Student: The target is the CobB/CobQ-like glutamine amidotransferase domain-containing protein from Actinomycetes.

Target sequence: MTSPFIIARLLPTMLGSNGSAAGAEILGATLRHMGHEVSIVDIHRPADVVRTVDCVSVGSGSGSSIGPAATELMGLVSALRSWQDQGAWFFAVGTGWDLLGHHVVTATGDLTPGVGVFPSSADHRSGRFSGEVSGLDYKSRDCAGYINQVGSSTLDEGVQALWSIDKASREHSVAEGLISGTLMATRLGGPALSLNPHWVDDIVGGMLAARGLVPAVTDFHERVADLAARARGAITARLGVSR

Starting binder: MTFEEFIDALAKKKLFELELLVFDYLIFNDDTTVDTELTEENFEEVIEKVREQEGEDATEIVRKIYNELK

This is the structural model for those sequences.
């Protein structure tokens, strides 16, 4: 009997806006349908920390959550570094991504230090973008979703964006998100992983490989892929993007 | 109406966050596809998902649209 896979969900009350904390659920469900035991552990404070995890998931919060969330995440720096050193995956969305990076320049121009797990810096002065988007990811796979978030990120030199948003009007494509080793981040809202299950495959595949295991194709996996492809197809049709 | 028709109606009203929550309901409900008819029972399950993620005000929007279309 193998020990359960453990997914740490960071600060789900502060950083769970607009369904952004849902990533842990689809990762867990995918592993369970392969026959693995999965434990999702909510981490609010240092006392909640467990020694090892397979994946860390963190969502997005409001602008008013930045200060309090930054304080709590700084109390978790030792755990975050240990999990990263152990090879845990990190999936981070929006504000959670920002606070795990180098820093956030807030809307008023103040600087909030980040934990420094992600090789990126955030700037919230760039305003809000709201809309459906589609494009190709870092492995040239179709992706789509909805963004309703403030700010933008600058990646450190040589760090790869997770995907590229197709030209929405008459401009060039826009790089979005981050993929670096076991680190994945995006500003896509809602159930971003459920809509793009090949990213679930990347994370789950990595978690399994770290234990010397191989993924199984399951009915759940095939059903999610089919539903997601239809949902992404509807988004691209509304955007007028041929695929 | 089917889930696909309801999702499309939400999208046409630019309620994209709600559209994606209905999609996420389909993911975690093995008995349901985009071609499944909304019933009073499965619609209330959708409402619980919306309440959990977006709160009571969002559920009233979703109910209003459902009632207009059924």
């Amino acid at each position: 009997m193998t020990s359960p896979f453990i997914i740490a969900r960071l600060l789900p009350t502060m950083l769970g806006s607009n369904g952004s904390a849902a990533g842990a659920e689809i990762l867990g469900a995918t592993l369970r349908h392969m026959g693995h035991e999965v434990s999702i552990v909510d981490i609010h404070r240092p006392a909640d920390v467990v020694r090892t995890v397979d994946c860390v998931s963190v969502g997005s919060g409001s602008g008013s959550s930045i200060g309090p969330a930054a304080t709590e995440l700084m109390g978790l720096v030792s755990a975050l570094r240990s999990w990263q050193d152990q090879g845990a995956w990190f999936f981070a969305v929006g504000t959670g991504w920002d606070l795990l990076g180098h820093h956030v320049v807030t809307a008023t121009g103040d600087l909030t230090p980040g934990v420094g797990v992600f090789p990126s810096s955030a700037d919230h002065r760039s305003g809000r973008f709201s809309g459906e988007v589609s494009g190709l990811d870092y492995k040239s796979r179709d992706c789509a979703g909805y963004i309703n978030q403030v700010g933008s990120s600058t990646l450190d030199e040589g760090v790869q964006a997770l995907w590229s948003i197709d030209k929405a009007s008459r401009e060039h494509s826009v790089a979005e998100g981050l993929i670096s080793g076991t680190l994945m981040a995006t500003r896509l809202g809602g159930p971003a992983l459920s809509l793009n299950p090949h990213w679930v495959d990347d994370i789950v595949g990595g978690m399994l490989a770290a234990r010397g295991l191989v993924p199984a194709v399951t009915d759940f996996h095939e059903r999610v892929a089919d539903l997601a492809a239809r949902a992404r197809g509807a988004i691209t049709a509304r955007l007028g993007v041929s695929r | 109406m089917t889930f696909e028709e309801f999702i499309d109606a939400l999208a046409k009203k630019k309620l994209f966050e709600l559209e994606l929550l209905v999609f996420d309901y389909l993911i975690f409900n093995d008995d349901t596809t985009v071609d499944t008819e909304l019933t009073e029972e499965n619609f209330e399950e959708v409402i619980e998902k919306v309440r959990e993620q977006e709160g009571e005000d969002a559920t009233e929007i979703v109910r209003k649209i459902y009632n207009e279309l059924k």

Tutor: All structures and effects on binding here are a model's predictions, not measurements.

Student: The first candidate changes the binder's second helix: E to F at position 19 and F to M at position 23. E19 forms a salt bridge with target R238 near target E132, and F23 rests on target S194, L195, L227, A228 and A231. How does it fare?

Tutor: Far worse, with no reliable binding pose predicted. Losing the charge pair, the ring or both could be responsible.

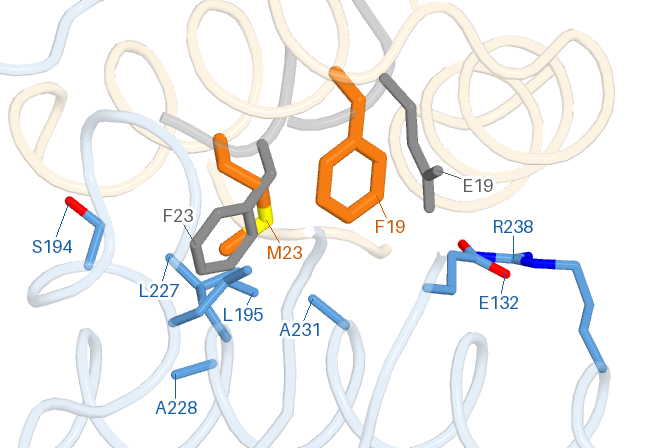
E to F at position 19 and F to M at position 23 near target R238 and L227, with old side chains gray, new ones orange and target residues blue. Here and below, any dashes link polar atoms that lie close in one sampled model; the discussion ignores those that don't recur across predictions.

Student: What consequence do E to D at position 19 and F to K at position 23 have for binding?

Tutor: Predicted binding becomes much weaker, again without a dependable pose. Aspartate may fall short of target R238, and lysine brings charge to a largely nonpolar patch.

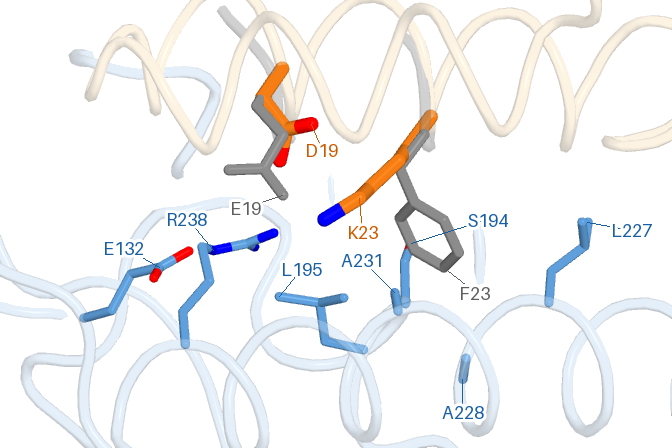
E to D at position 19 and F to K at position 23, near target R238 and L195.

Student: Take F to P at position 23 with L to F at position 26, whose backbone hydrogen-bonds to target R223. Does the binder hold on as well?

Tutor: No, it is expected to hold far less well, and its placement is uncertain. Proline plausibly disrupts the helix. The starting binder remains the working design.

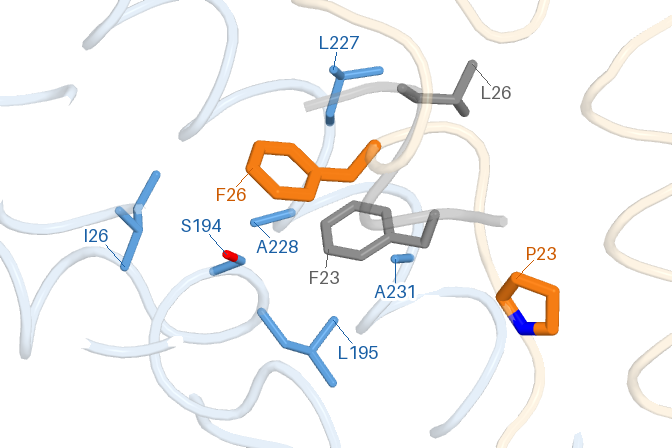
F to P at position 23 and L to F at position 26, overlaid on the earlier pose near target I26 and L227.

Student: How does F to Y at position 23 fare alongside D to E at position 24, which lies against target P191?

Tutor: Better in the prediction, so both changes enter the working design. Y23 rests on target R230 and A231, while E24 still touches P191 and hydrogen-bonds to S194. Binder F16, L26 and Q53 also gain contacts. Keeping a ring and lengthening the acid may both help, but their shares are unknown.

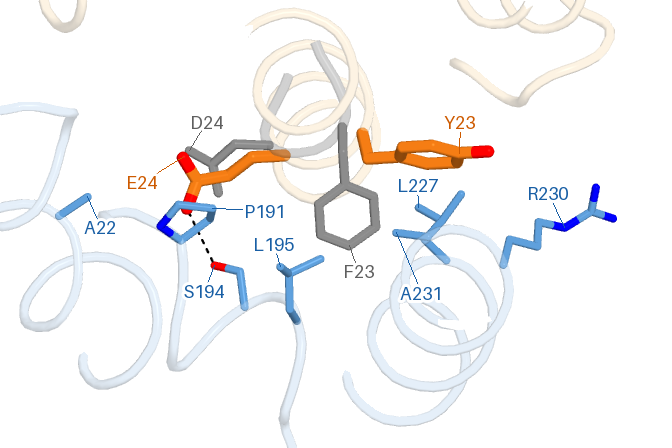
F to Y at position 23 and D to E at position 24, near target R230, A231 and S194.

Student: In the first helix, A11 only grazes target R238. What follows from A to Q at position 11?

Tutor: Much weaker computed binding. Glutamine does pack against R238, so the contacts leave the loss unexplained.

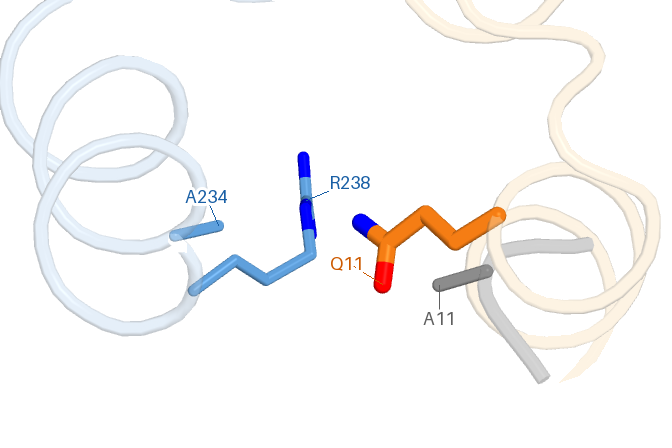
A to Q at position 11, beside target A234 and R238.

Student: L20 touches target P191 and L195, and Y23 touches target R230 and A231. Does the grip survive L to V at position 20 with Y to V at position 23?

Tutor: It is predicted to loosen. V20 keeps both neighbors, but V23 reaches only A231, and binder D30 loses its backbone bond to target R223. Valines probably fill less space and suit a helix less well.

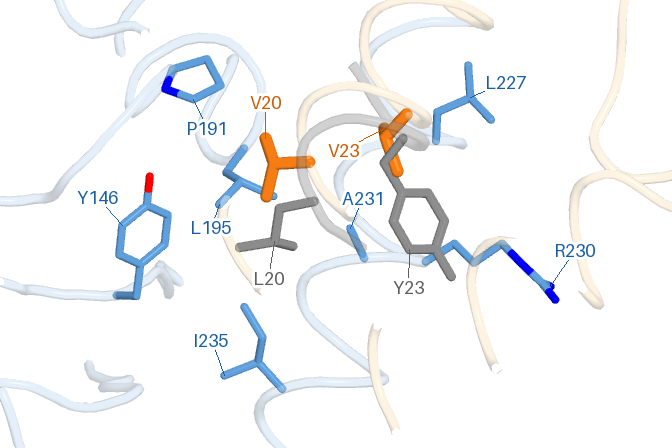
L to V at position 20 and Y to V at position 23, near target L195 and A231.

Student: How does Y to R at position 23 fare alone?

Tutor: Worse, by prediction. Arginine touches only target A231. Binder D30 gains packing on target R223, but binder L26 and V34 lose theirs on target L227 and R230. A positive charge likely suits the surroundings of R230 less than a ring does.

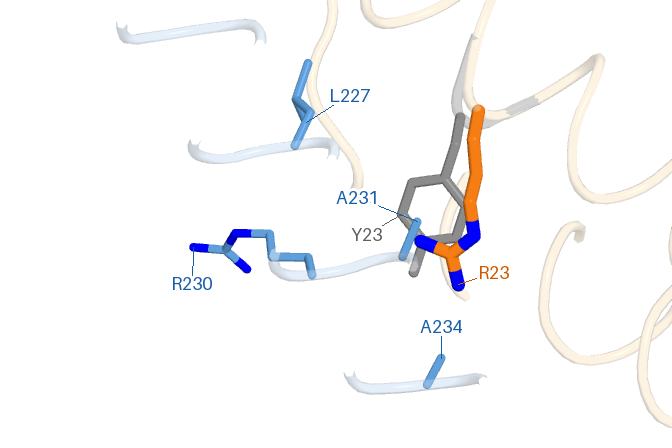
Y to R at position 23, near target R230 and A231.

Student: Binder F16 lies against target E132 and R238. What results from F to D at position 16 plus Y to N at position 23?

Tutor: Far weaker expected binding, with no trustworthy pose. Two broad rings give way to small polar groups, presumably sacrificing packing, and aspartate may also repel E132.

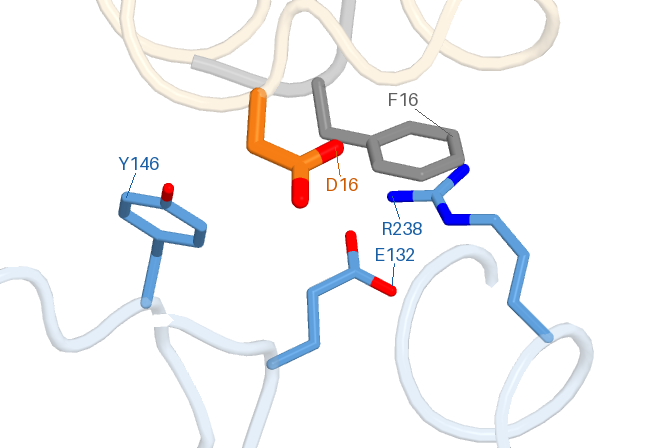
F to D at position 16, near target E132, Y146 and R238.

Student: In the loop after the second helix, D30 bonds through its backbone to target R223. Does the binder hold on as well with D to E at position 30?

Tutor: Yes, and even better in the model, so the working design takes E30. It keeps that bond, hydrogen-bonds to target H33, and packs against H33 and F220. The extra carbon seems to bring the acid within reach of the histidine.

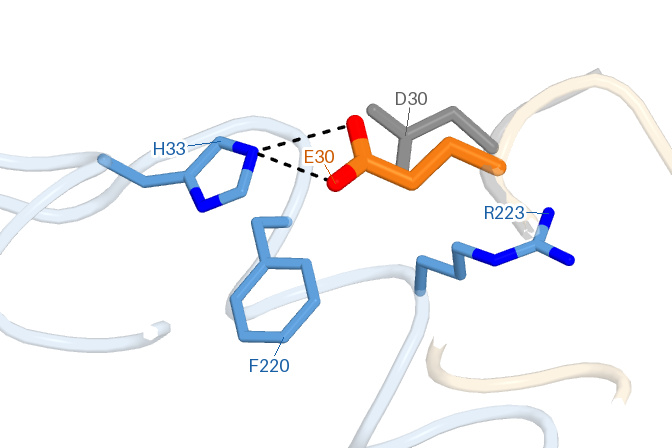
D to E at position 30, near target H33, F220 and R223.

Student: Loop residue V34 touches target R230, and Q53 in the third helix touches target G19. How do V to A at position 34 and Q to R at position 53 fare?

Tutor: Far worse computationally. A34 still meets R230 and R53 forms a salt bridge with target E25, but binder E24 stops packing on target S194. A new charge pair guarantees nothing, and which change hurts is unclear.

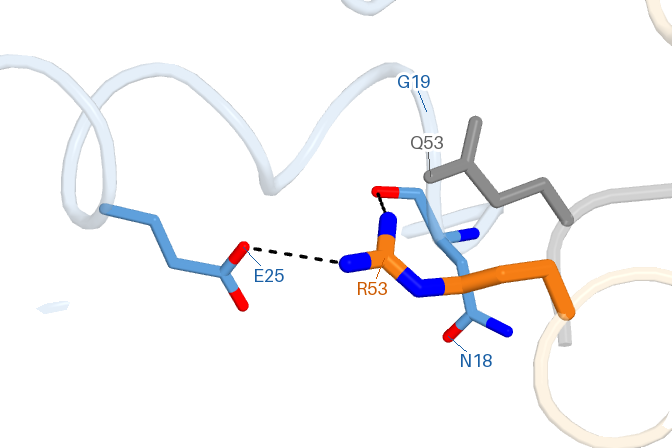
Q to R at position 53, near target N18, G19 and E25.

Student: L20 now sits against target L195 and I235. What is the effect of L to Y at position 20?

Tutor: Predicted binding becomes stronger, and Y20 joins the working design. It keeps both contacts, adds target Y146 and P191, and hydrogen-bonds to target E132, though binder E30 leaves target F220. Tyrosine apparently suits a nonpolar pocket with an acid at its rim.

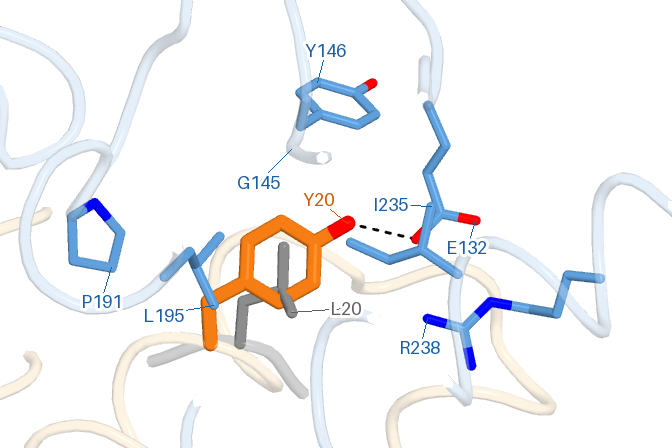
L to Y at position 20, among target E132, Y146, P191, L195 and I235.

Student: E30 hydrogen-bonds to target H33 and R223. Is the hold as good with E to W at position 30?

Tutor: No, the modelled hold is far poorer. Tryptophan packs on target H33, D219, F220 and R223 but makes neither hydrogen bond. Bulk seems a poor substitute for those polar contacts.

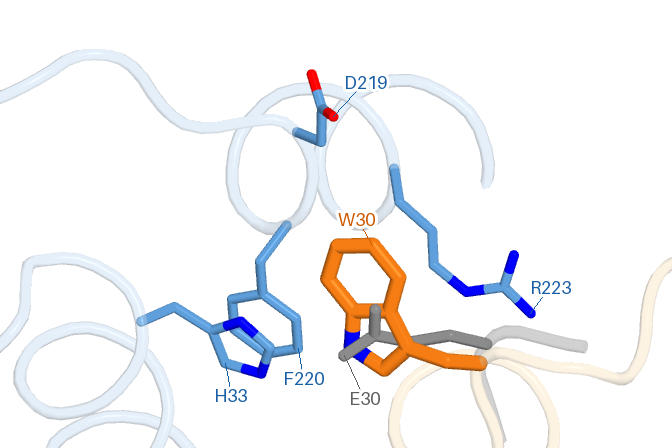
E to W at position 30, near target H33, D219, F220 and R223.

Student: How does A to Y at position 11, just beside target R238, fare with T to Y at position 32, whose backbone bonds to target R223?

Tutor: The prediction is far worse. Y11 packs on R238, Y32 keeps the bond and binder E30 regains target F220, but binder F16 and L26 lose target Y146 and L227. As with glutamine, a larger residue at 11 may unsettle the fit, though Y32 could contribute.

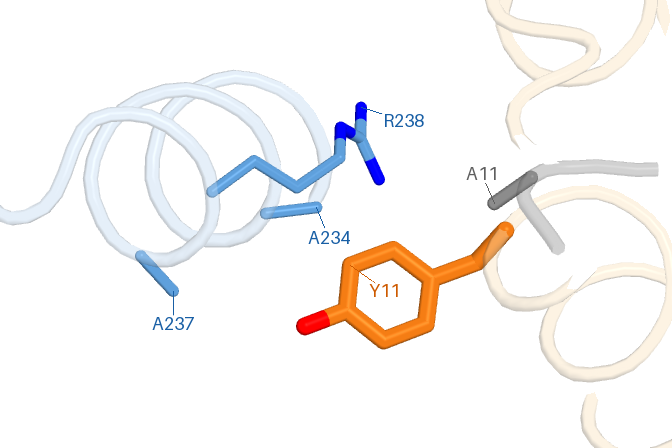
A to Y at position 11, near target A234, A237 and R238.

Student: What happens with E to L at position 30 and V to N at position 34, the partners of target H33 and R230 respectively?

Tutor: Computed binding weakens sharply, and no convincing pose emerges. Leucine's side chain cannot hydrogen-bond to H33, and asparagine may pack less well than valine.

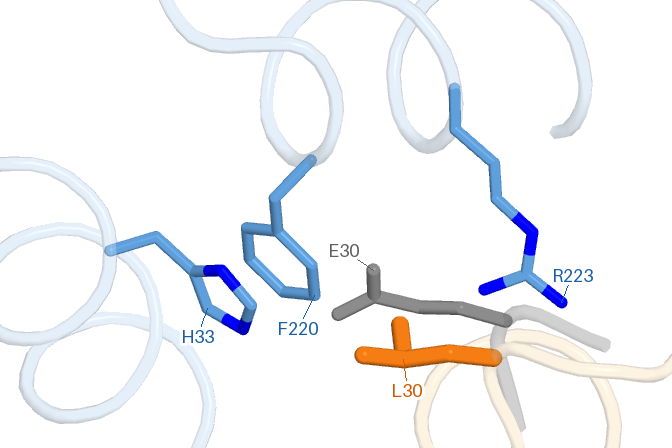
E to L at position 30, near target H33, F220 and R223.

Student: Binder L26 and N29 both bond to target R223 through their backbones, and L26 touches target L227. Does the binder hold as well after L to E at position 26 and N to K at position 29?

Tutor: No, far less well by prediction, with its position unresolved. Glutamate is probably a poor neighbor for L227, and lysine may repel R223.

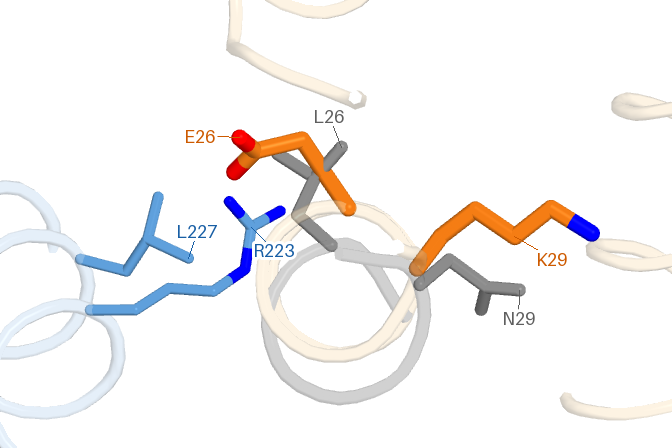
L to E at position 26 and N to K at position 29, overlaid on the earlier pose near target R223 and L227.

Student: Binder E17 touches target Y146, and binder E54 touches target N18. How do E to I at position 17 and E to M at position 54 fare?

Tutor: Better in the model, and the working design adopts both. I17 packs on target Y146, G189 and G190, while M54 stays on N18. Binder Y20, L21 and F28 gain target G145, P191 and F220 respectively. Uncharged side chains may settle more easily here, though neither change can be credited alone.

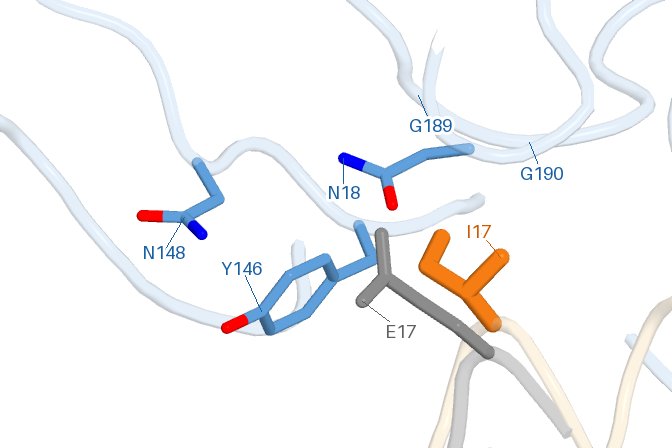
E to I at position 17, near target Y146, G189 and G190.

Student: What does N to P at position 29 do, given its backbone bond to target R223?

Tutor: Expected binding becomes much weaker. That bond survives and binder E24 gains target P191, but binder E30 loses its bond to target H33, and binder I17 and Y20 lose target G189 and G145. Proline's rigidity may reshape the loop and shift the binder.

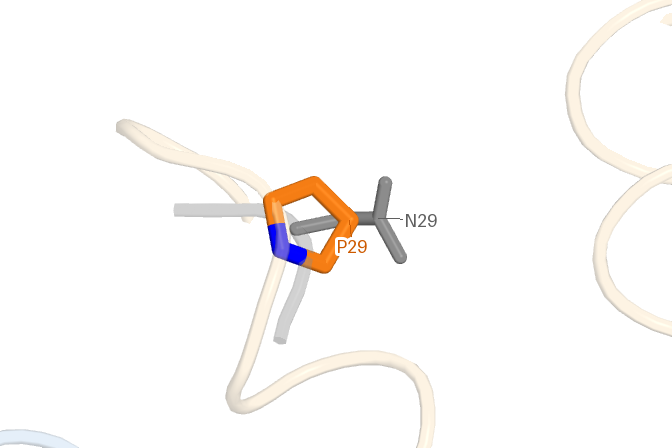
N to P at position 29, with no target residue close enough to be drawn.

Student: Which design is best overall?

Tutor: The one carrying I17, Y20, Y23, E24, E30 and M54, predicted to bind far better than the start, with a confident interface.

Final binder: MTFEEFIDALAKKKLFILEYLVYEYLIFNEDTTVDTELTEENFEEVIEKVREQMGEDATEIVRKIYNELK

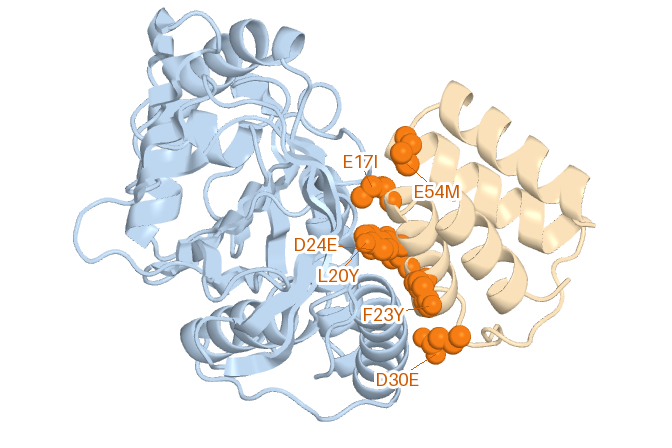
The whole final complex, with the target pale blue, the binder pale orange and changed side chains as orange spheres.

Student: What does this target want from a binder?

Tutor: The predictions favor rings along the binder's second helix: tyrosine at 20 to pack by target L195 and bond to E132, and aromatics at 16 and 23 against target R238 and R230. Nonpolar residues at 26 to 28 cover target L227, F220 and I26. Glutamate at 30 reaches target H33, while the nearby binder backbone bonds to target R223. Glutamate at 24, isoleucine at 17 and methionine at 54 also look suitable, though each is supported only within a pair of changes. The binder's E4 and E19 supply salt bridges to target R230 and R238.

The predictions disfavor enlarging binder position 11, replacing the ring at 23, putting proline at 29, or trading the hydrogen bonds at 30 for bulk, even when that adds contacts.